Binder design notes: a minibinder for UDP-N-acetylmuramate--alanine ligase

This site poses a mixed chemical problem. The target offers a cluster of positive charge, with R13 and K14 on a helix and R22 in a loop nearby. Next to it is a small oily patch built around I23, L24 and I71. Beside that runs a stretch of strand and loop, N25 to N28, that is mostly polar and exposes backbone as well as side chains. Y12 and Y76 add aromatic rings at the edges. A binder therefore has to answer charge, grease and open backbone within one modest surface, and a side chain that suits one part may be wrong for its neighbour.

The target is UDP-N-acetylmuramate--alanine ligase, a bacterial enzyme of cell wall synthesis; the sequence used here may be only one domain of it. The structures below were computed, and so was every effect on binding: nothing here was measured, and whether any of these designs really binds is unknown.

Target sequence: MESLFSYGTLQYRKVQIETFGRILNGTNDILIGYKLKELKIKNQDVINTSGEENHPIIYKTENKSDFIKGILFKVYKEEIILSDKYEACNYKRINLKFQSGKSGWVYVEK

The binder was a minibinder of 77 residues. In its starting model, E32 of the binder formed a salt bridge with R13 of the target, and D50 formed one with K102. G27 and L43 of the binder made backbone-to-backbone hydrogen bonds with target I23 and Q11. Binder residues A23, I29, L43 and F75 all packed against target I23, while D47 and D53 sat over T27 and N28.

Starting binder sequence: DSLEKAKKLFEEYKKKGFNVLLADENGKILFETSEDKDFDEYLINYDLNDPIDRAFFNEMLKSGKPDPKKPIVIFIQ

A model of the two together, with the target as the first chain:
């Protein structure tokens, strides 16, 4: 099992069902040192799945008081490929440590 | 029985007015309180074995009615 941190539309039931064929199990967590902004999505398939043209995207800051609340999901290794396809080309995926002490994958600004 | 424990929690939270979703270990939805299955809102997940989630969940219970668009998800263990 892999860990995948979501702060955006991957938390939606519709997105989870359409991307993975199931709802995901996870726990609340906090990513320190990142700040959120909006990204306009151009991929129509992503928009149709999420129901949103604007998706959140995060970027690293120098400020430890900046933080992102999200859900750290448990996913199968093969489901990471499906998640990468949904998040598409606007994000990079990196492994980070969260406030809980757990680690996992996060989609961040390129 | 893990299923019976999960069903009891589901009924307890439903009676308290929470929007509740019960899923099996594979993430298949078994029961839910909402008739609208095309939600586009966030799911709230709680692992009550996790101290952070347990504290957050207890604070939510004290605050009263949950947001009807943010279900409490119960997974069969």
């Amino acid at each position: 099992m892999e860990s995948l941190f979501s702060y955006g539309t991957l938390q939606y039931r519709k997105v989870q069902i359409e991307t993975f064929g199931r709802i995901l199990n996870g726990t609340n967590d906090i990513l320190i040192g990142y700040k959120l902004k909006e990204l306009k999505i151009k991929n129509q398939d992503v928009i149709n799945t999420s129901g949103e043209e604007n998706h959140p995207i995060i970027y690293k800051t120098e400020n430890k008081s900046d933080f992102i609340k999200g859900i750290l999901f448990k996913v199968y290794k093969e489901e990471i490929i499906l998640s990468d396809k949904y998040e598409a080309c606007n994000y990079k995926r990196i492994n980070l440590k969260f406030q809980s002490g757990k680690s996992g994958w996060v989609y961040v600004e390129k | 029985d893990s299923l019976e424990k999960a069903k009891k929690l589901f009924e307890e939270y439903k009676k308290k007015g929470f929007n509740v979703l019960l899923a099996d270990e594979n993430g298949k939805i078994l029961f839910e309180t909402s008739e609208d299955k095309d939600f586009d809102e966030y799911l709230i997940n709680y692992d009550l074995n996790d101290p952070i989630d347990r504290a957050f969940f207890n604070e939510m219970l004290k605050s009263g009615k949950p947001d009807p668009k943010k279900p409490i998800v119960i997974f069969i263990q």

Each variant was compared with the template, meaning the best design at that point. An edit entered the template only if the variant was predicted to be better.

1. The edit was F to I at position 39, in a loop of the binder. In the template, F39 only grazed K14 of the target. F to I at position 39 in the binder was expected to leave affinity for the target intact, and the template stayed as it was. The new I39 had no lasting contact with the target. The likely reason is that the old ring had so little contact to lose.

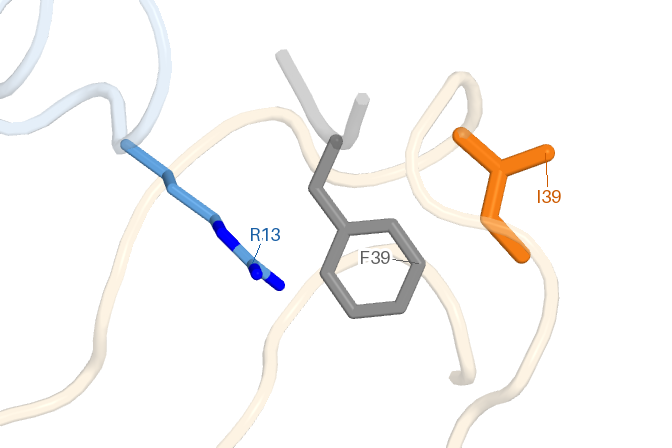
F to I at position 39 of the binder, near target R13, with the old side chain in gray, the new one in orange and the target's residues in blue. In every panel, a dashed line is a polar contact in that particular model; the discussion ignores those that don't recur across predictions.

2. The edit was E to K at position 32, on the second strand of the binder. E32 held a salt bridge with R13 of the target, pairing a negative side chain with a positive one. Quick pass on E to K at position 32: it seemed to hurt predicted binding badly, and the template kept its glutamate. The model gave no trustworthy placement of this variant on the target, so there were no new contacts to read. The edit put a positive charge where the template had met R13 with a negative one, and repulsion between like charges is the likely cause.

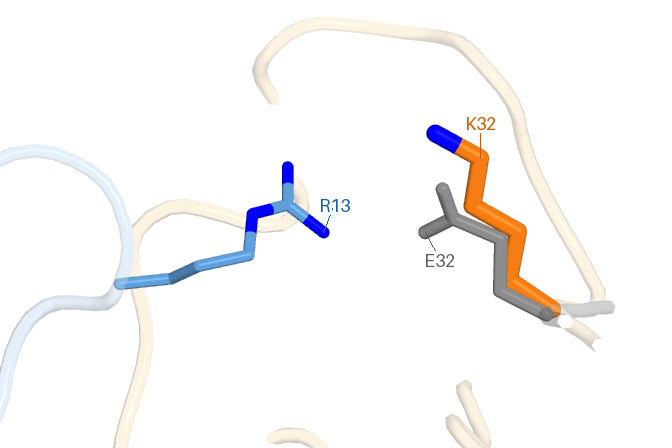
E to K at position 32 of the binder, opposite target R13.

3. The edit was E to I at position 32, the same strand position. The residue replaced was again E32, with its salt bridge to target R13. Here's my read on E to I at position 32: probably a large loss in affinity, as far as the model can tell, and the template was unchanged. Once more the predicted complex was too uncertain to interpret. Isoleucine has no charge with which to pair R13, so loss of the salt bridge probably mattered even without the repulsion that lysine would bring.

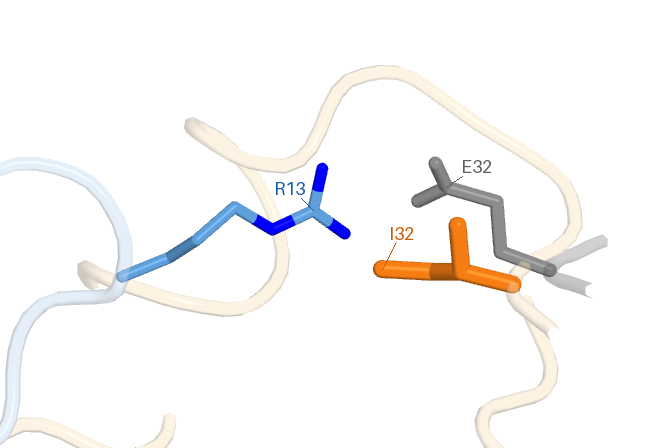
E to I at position 32 of the binder, laid onto the earlier design's pose, beside target R13.

4. Two edits were made together: N to Q at position 26, in a loop of the binder, and L to T at position 43, on its third strand. N26 had only slight contact with R22 and Y76 of the target. L43 did more, packing against target R13 and I23 while its backbone hydrogen-bonded with the backbone of Q11. Predicted engagement of the target by the double variant waned, and neither edit was kept. No dependable pose came out of the model. Threonine is smaller and more polar than leucine, which may have weakened the packing on I23, but the two edits were not separated here and the loss cannot be assigned to either.

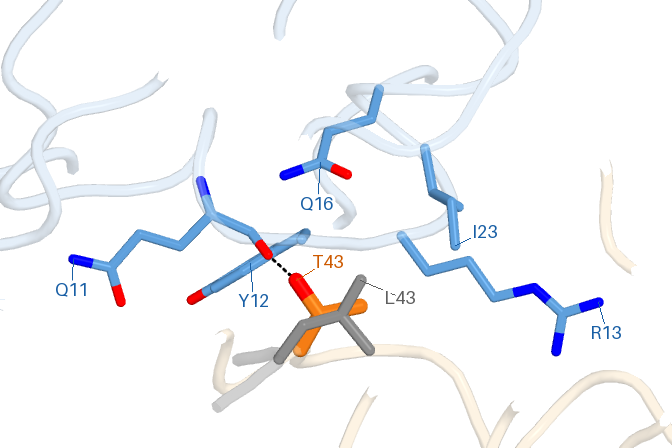
L to T at position 43 of the binder, among target Q11, Y12, R13, Q16 and I23.

5. The edit was I to M at position 29, in a binder loop. I29 packed against I23 of the target, one oily side chain against another. For I to M at position 29, binding to the target was predicted to be lower, and the template kept isoleucine. The model could not settle on a pose, so the fate of the I23 contact is unknown. Both residues are oily, so polarity is an unlikely culprit; methionine's longer, more flexible chain may have fitted less well.

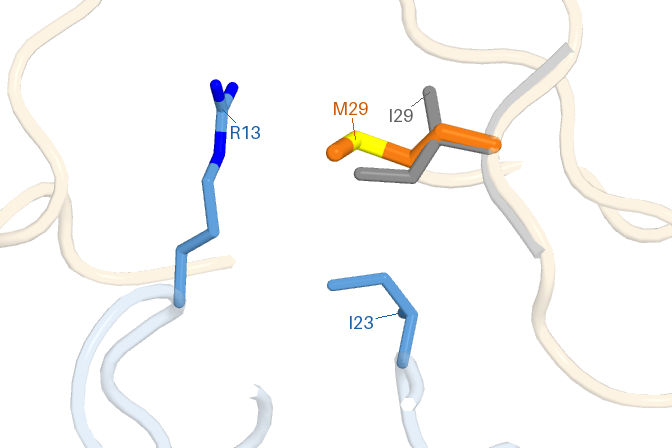
I to M at position 29 of the binder, near target R13 and I23.

6. The edit was G to N at position 27, in the same loop. G27 has no side chain to offer, and its part in the interface was a backbone-to-backbone hydrogen bond with I23 of the target. G to N at position 27 appeared strongly detrimental to predicted binding, and the template did not change. The predicted arrangement of the two proteins was no longer reliable. A likely reason is size: asparagine brings a side chain to a place where the template had only a hydrogen atom.

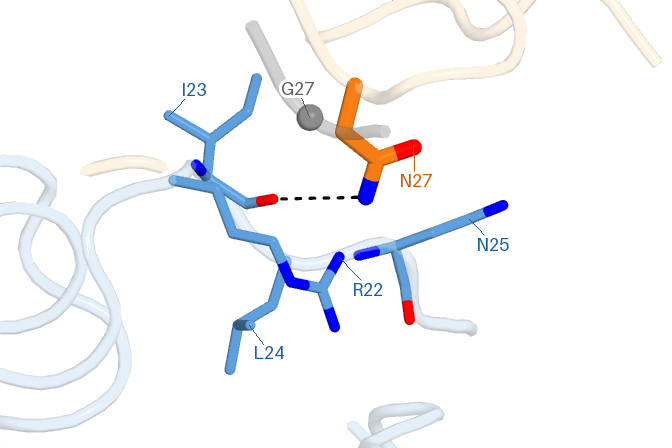
G to N at position 27 of the binder, with target R22, I23, L24 and N25.

7. The edit was G to E at position 27. The starting point was the same glycine, with its backbone hydrogen bond to target I23. G to E at position 27 in the binder was expected to lower affinity for the target by a wide margin, so glycine stayed. Again there was no pose worth reading contacts from. Glutamate is negative and R22 of the target lies nearby, yet any attraction between them did not rescue the prediction. The added bulk is the simpler explanation, and it covers asparagine as well.

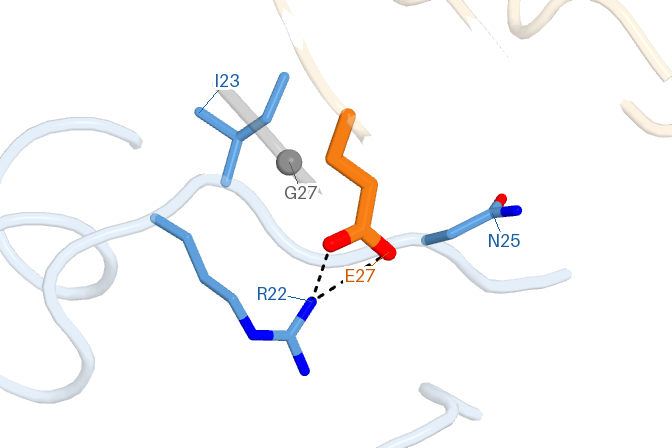
G to E at position 27 of the binder, with target R22, I23 and N25.

8. The edit was N to G at position 45, in a loop that follows the third strand of the binder. The backbone of N45 made a hydrogen bond to N28 of the target; its side chain had no listed role at the interface. Quick pass on N to G at position 45: it seemed to hurt predicted binding, and the template kept asparagine. The model did not return a usable interface. Glycine still has a backbone that could form such a bond, so the loss may reflect the greater flexibility it gives the loop, though the contacts cannot confirm this.

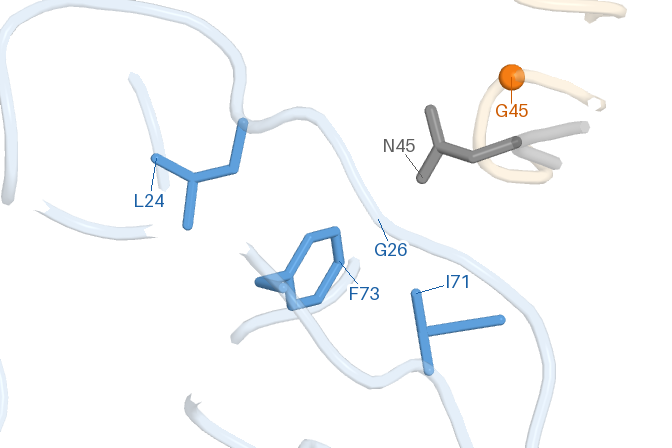
N to G at position 45 of the binder, near target L24, G26, I71 and F73.

9. The edit was Y to Q at position 42, on the third strand of the binder. Y42 packed its ring against Q11 and Y12 of the target. Here's my read on Y to Q at position 42: probably a gain in affinity by prediction, and this edit was carried forward into the template. The new Q42 hydrogen-bonded to target Q11 and still packed on Y12. Elsewhere, binder E41 gained a salt bridge with R13, and D53 now packed on N28. A polar amide suits a polar neighbour such as Q11, which probably helped, although the contacts gained elsewhere may have contributed as much.

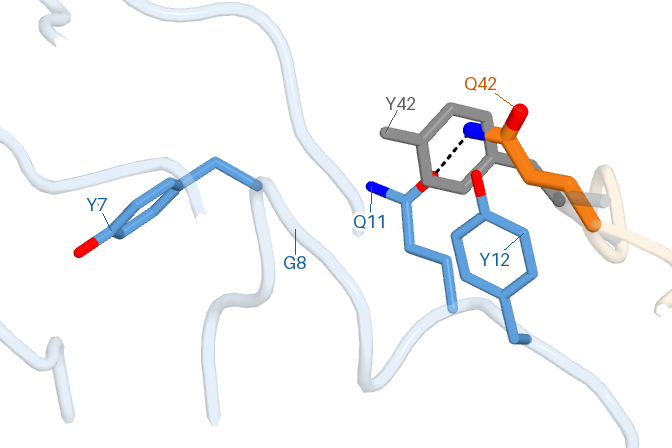
Y to Q at position 42 of the binder, with target Y7, G8, Q11 and Y12.

10. Two edits came together: N to K at position 26 and I to V at position 29, both in the loop around G27. N26 brushed R22 of the target, and I29 packed on I23. Predicted engagement of the target by the double variant persisted essentially unchanged, and the template stayed with N26 and I29. K26 still only brushed R22, V29 still packed on I23, and binder L21 gained packing on R13. Valine is oily and branched like isoleucine, which probably explains why the I23 contact survived. Because the edits were paired, a small effect of one could have hidden a small effect of the other.

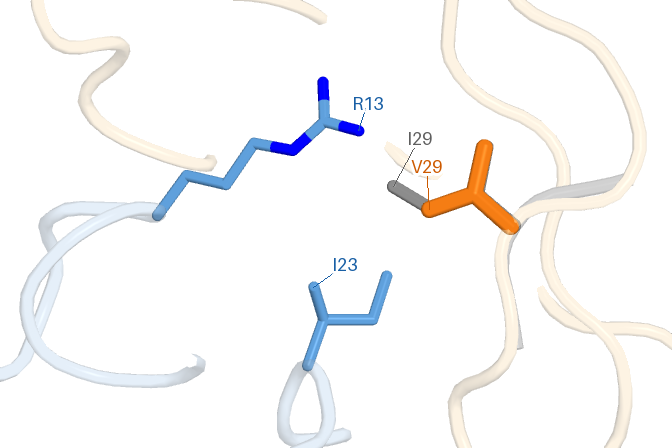
I to V at position 29 of the binder, near target R13 and I23.

11. The edit was D to Q at position 47, in a binder loop. D47 packed on T27 of the target. For D to Q at position 47, binding to the target was predicted to be much lower, and aspartate was retained. Q47 made only passing contact with N25 and T27. Losses spread beyond it: the backbone hydrogen bond from N45 to target N28 disappeared, as did the packing of D53 on N28 and of F75 on L24. Glutamine is longer than aspartate and carries no charge, and the extra length may have pushed this close-fitting loop away.

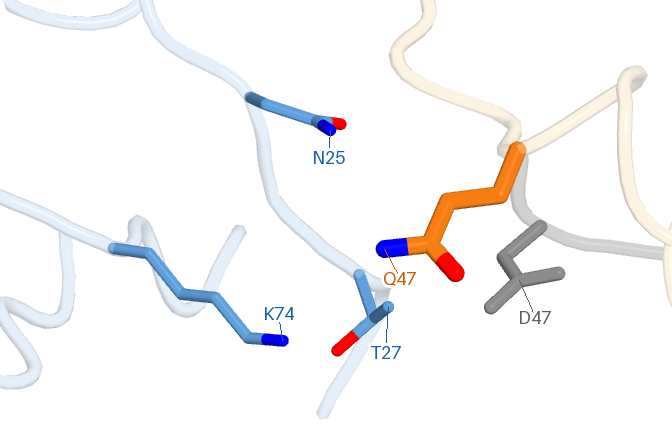
D to Q at position 47 of the binder, with target N25, T27 and K74.

12. The edit was F to A at position 75, on the fourth strand of the binder. F75 packed across I23, L24 and N25 of the target, a broad contact for one side chain. F to A at position 75 appeared strongly detrimental to predicted binding, and the template kept its phenylalanine. The model lost any clear view of how the two proteins met. Alanine is far too small to cover the same oily surface, which is the likely reason.

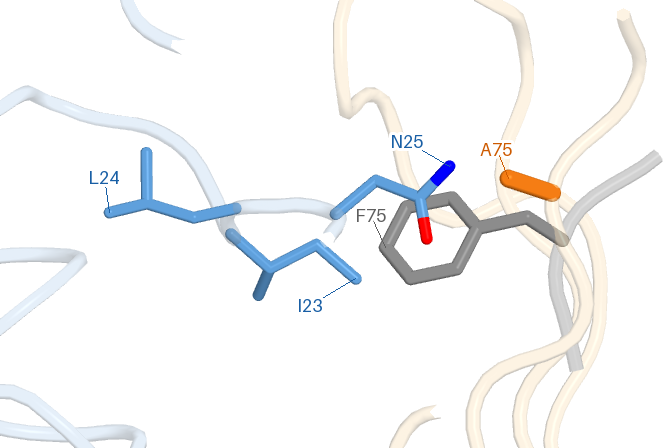
F to A at position 75 of the binder, with target I23, L24 and N25.

13. The edit was A to F at position 23, on the first strand of the binder. A23 was a small side chain packed against I23 of the target. A to F at position 23 in the binder was expected to lower affinity for the target greatly, and alanine stayed in the template. The pose could not be trusted, so no replacement contacts can be described. More oily surface might have been welcome next to I23, but a phenyl ring is much larger than a methyl group, and crowding is the probable problem.

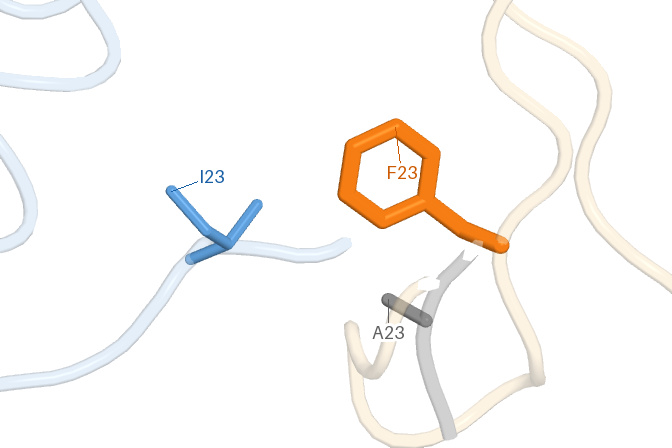
A to F at position 23 of the binder, beside target I23.

14. Two edits were combined: N to V at position 45, in the loop after the third strand, and E to K at position 59, on the second helix of the binder. In the template of the time, N45 packed on I71 of the target and its backbone hydrogen-bonded to N28. E59 had no lasting contact with the target. Quick pass on N to V at position 45 with E to K at position 59: the pair seemed to help predicted binding, and both edits were carried forward. V45 packed on G26 as well as I71 and kept the backbone hydrogen bond to N28. K59 touched nothing on the target, while binder V73 gained packing on I23. An oily valine suits I71 better than a polar asparagine does, a likely source of the gain, but no variant separated the two edits.

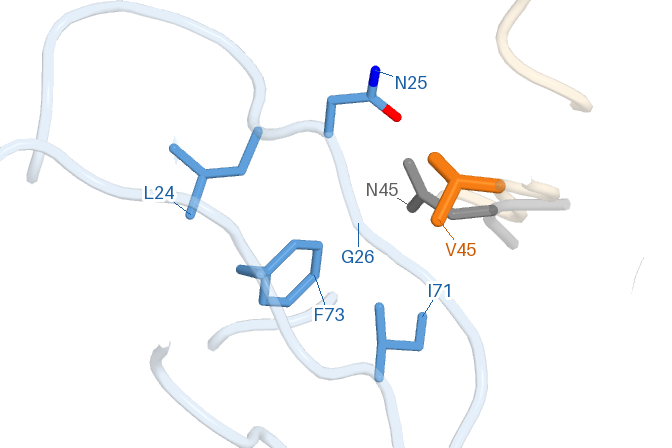
N to V at position 45 of the binder, with target L24, N25, G26, I71 and F73.

15. The edit was P to A at position 71, at the fourth strand of the binder. P71 had no lasting contact with the target. Here's my read on P to A at position 71: probably a gain in affinity, again by prediction, and alanine entered the template. A71 did not touch the target either. The changes lay elsewhere: binder L21 packed on R13, V45 added packing on N25, and D47 formed a hydrogen bond to T27. Proline restricts the backbone more than alanine does, so a small adjustment of the binder may have allowed these contacts, but they do not show how.

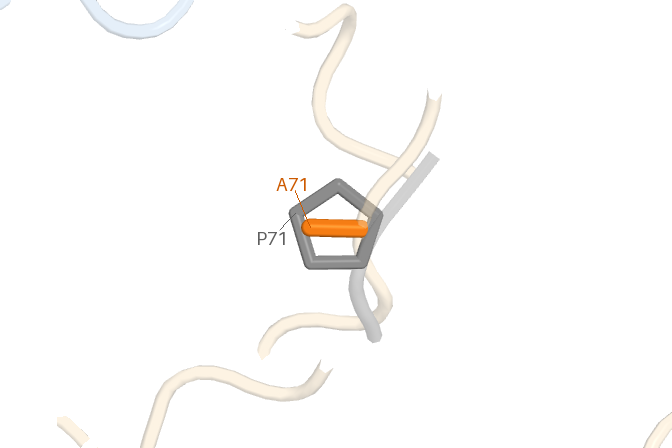
P to A at position 71 of the binder, where no target residue is close enough to be drawn.

16. The edit was E to N at position 41, in a loop of the binder. E41 met R13 of the target twice, through a salt bridge and through a backbone-to-backbone hydrogen bond. Predicted engagement of the target by the E to N variant at position 41 waned sharply, and the template kept glutamate. N41 retained the backbone hydrogen bond but not the salt bridge. The hydrogen bond from D47 to T27 and the packing of D50 on T27 were also lost. Asparagine is polar but uncharged, so the missing charge opposite R13 is the likeliest cause.

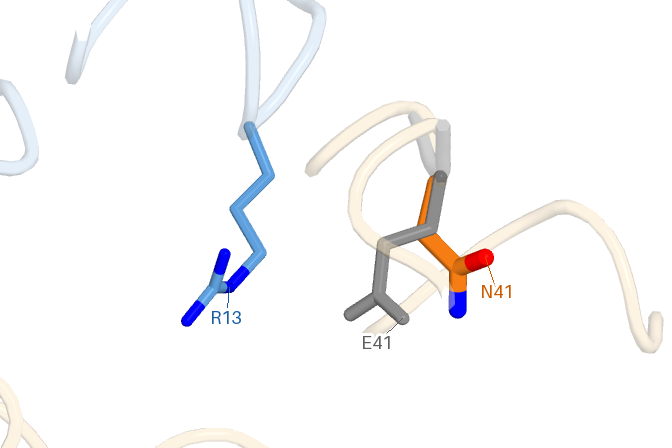
E to N at position 41 of the binder, beside target R13.

17. Two edits were made at once: Q to R at position 42, on the third strand, and D to E at position 47, in the loop beyond it. Q42 hydrogen-bonded to Q11 of the target and packed on Y12. D47 hydrogen-bonded to T27 and packed on it. For this pair of edits, binding to the target was predicted to be much lower, and neither was kept. R42 held the hydrogen bond to Q11 and packed on both Q11 and Y12. E47 lost T27 and only skimmed N25. Binder D40 gained a hydrogen bond to the backbone of R13, while D53 no longer packed on N28. The visible damage was at position 47, where glutamate keeps the charge but is longer than aspartate. That makes length a plausible cause, as it was for glutamine, but the pairing leaves the share of R42 open.

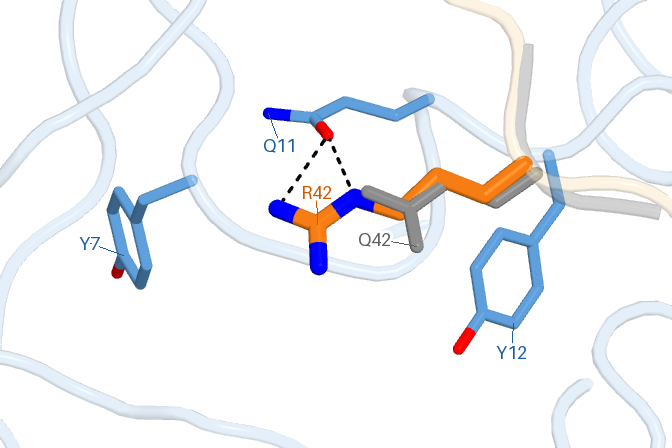
Q to R at position 42 of the binder, with target Y7, Q11 and Y12.

18. The edit was N to K at position 26, this time alone. N26 lightly touched R22 and Y76 of the target. N to K at position 26 appeared detrimental to predicted binding, and the template kept asparagine. K26 still grazed R22 but no longer reached Y76. Away from the edit, D53 gained a hydrogen bond to T27, while D47 lost its own to the same residue and D50 stopped packing there. Lysine near R22 sets two positive charges close together, which may be unhelpful. Yet the same lysine, paired with V29 in an earlier template, made no clear difference, so the contacts do not settle the cause.

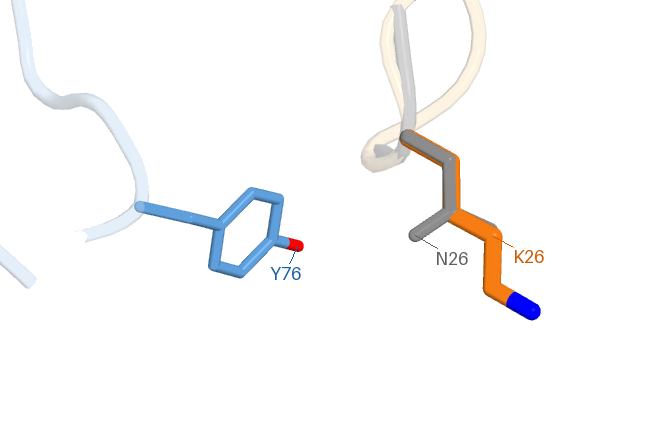
N to K at position 26 of the binder, near target Y76.

The best design overall was therefore the template reached with P to A at position 71. It carried four edits relative to the start: Y to Q at 42, N to V at 45, E to K at 59 and P to A at 71. It was predicted to be far better than the starting design, with a confidently modelled interface.

Final binder sequence: DSLEKAKKLFEEYKKKGFNVLLADENGKILFETSEDKDFDEQLIVYDLNDPIDRAFFNKMLKSGKPDPKKAIVIFIQ

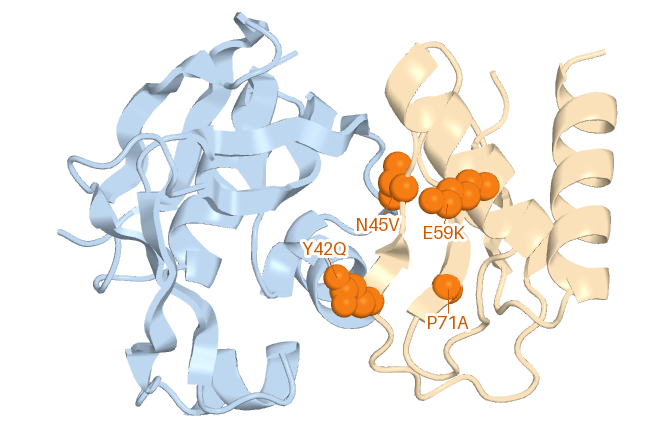
The whole final complex, with the target in pale blue, the binder in pale orange and the side chains that differ from the start shown as orange spheres.

What this target wants from a binder

The predictions favor negative charge opposite target R13. Binder positions 32 and 41 both supplied it as glutamate. Lysine and isoleucine at 32 and asparagine at 41 were all predicted to be much worse, so keep an acid at each.

Around target I23, the predictions favor oily side chains of the right size. Position 75 needs a large aromatic such as phenylalanine, since alanine fared much worse. Position 23 should stay small. Position 29 suits isoleucine; valine kept the contact, though it was tested only alongside another edit, and methionine was predicted to be worse. Leucine at 43 looks worth keeping, with the caution that threonine was also tried only in a pair.

Position 27 favors glycine, and both larger residues tried there were predicted to be much worse. Position 47 favors a short acid over T27; the longer glutamine and glutamate both lost ground, the latter in a paired variant. Aspartate at 53 hydrogen-bonds to N28 in the final model, but no replacement was tested.

Position 42 favors a polar glutamine facing Q11 over the original tyrosine. Position 45 probably favors valine, packed near G26 and N25, over asparagine, although that edit arrived with lysine at 59; glycine there was predicted to be worse. At 26, asparagine is the safer choice.

Positions with little or no target contact behaved differently from one another. Position 39 tolerated a change, while alanine at 71 was predicted to help without touching the target. A residue outside the interface can therefore still be worth testing, even when its contacts cannot explain the result.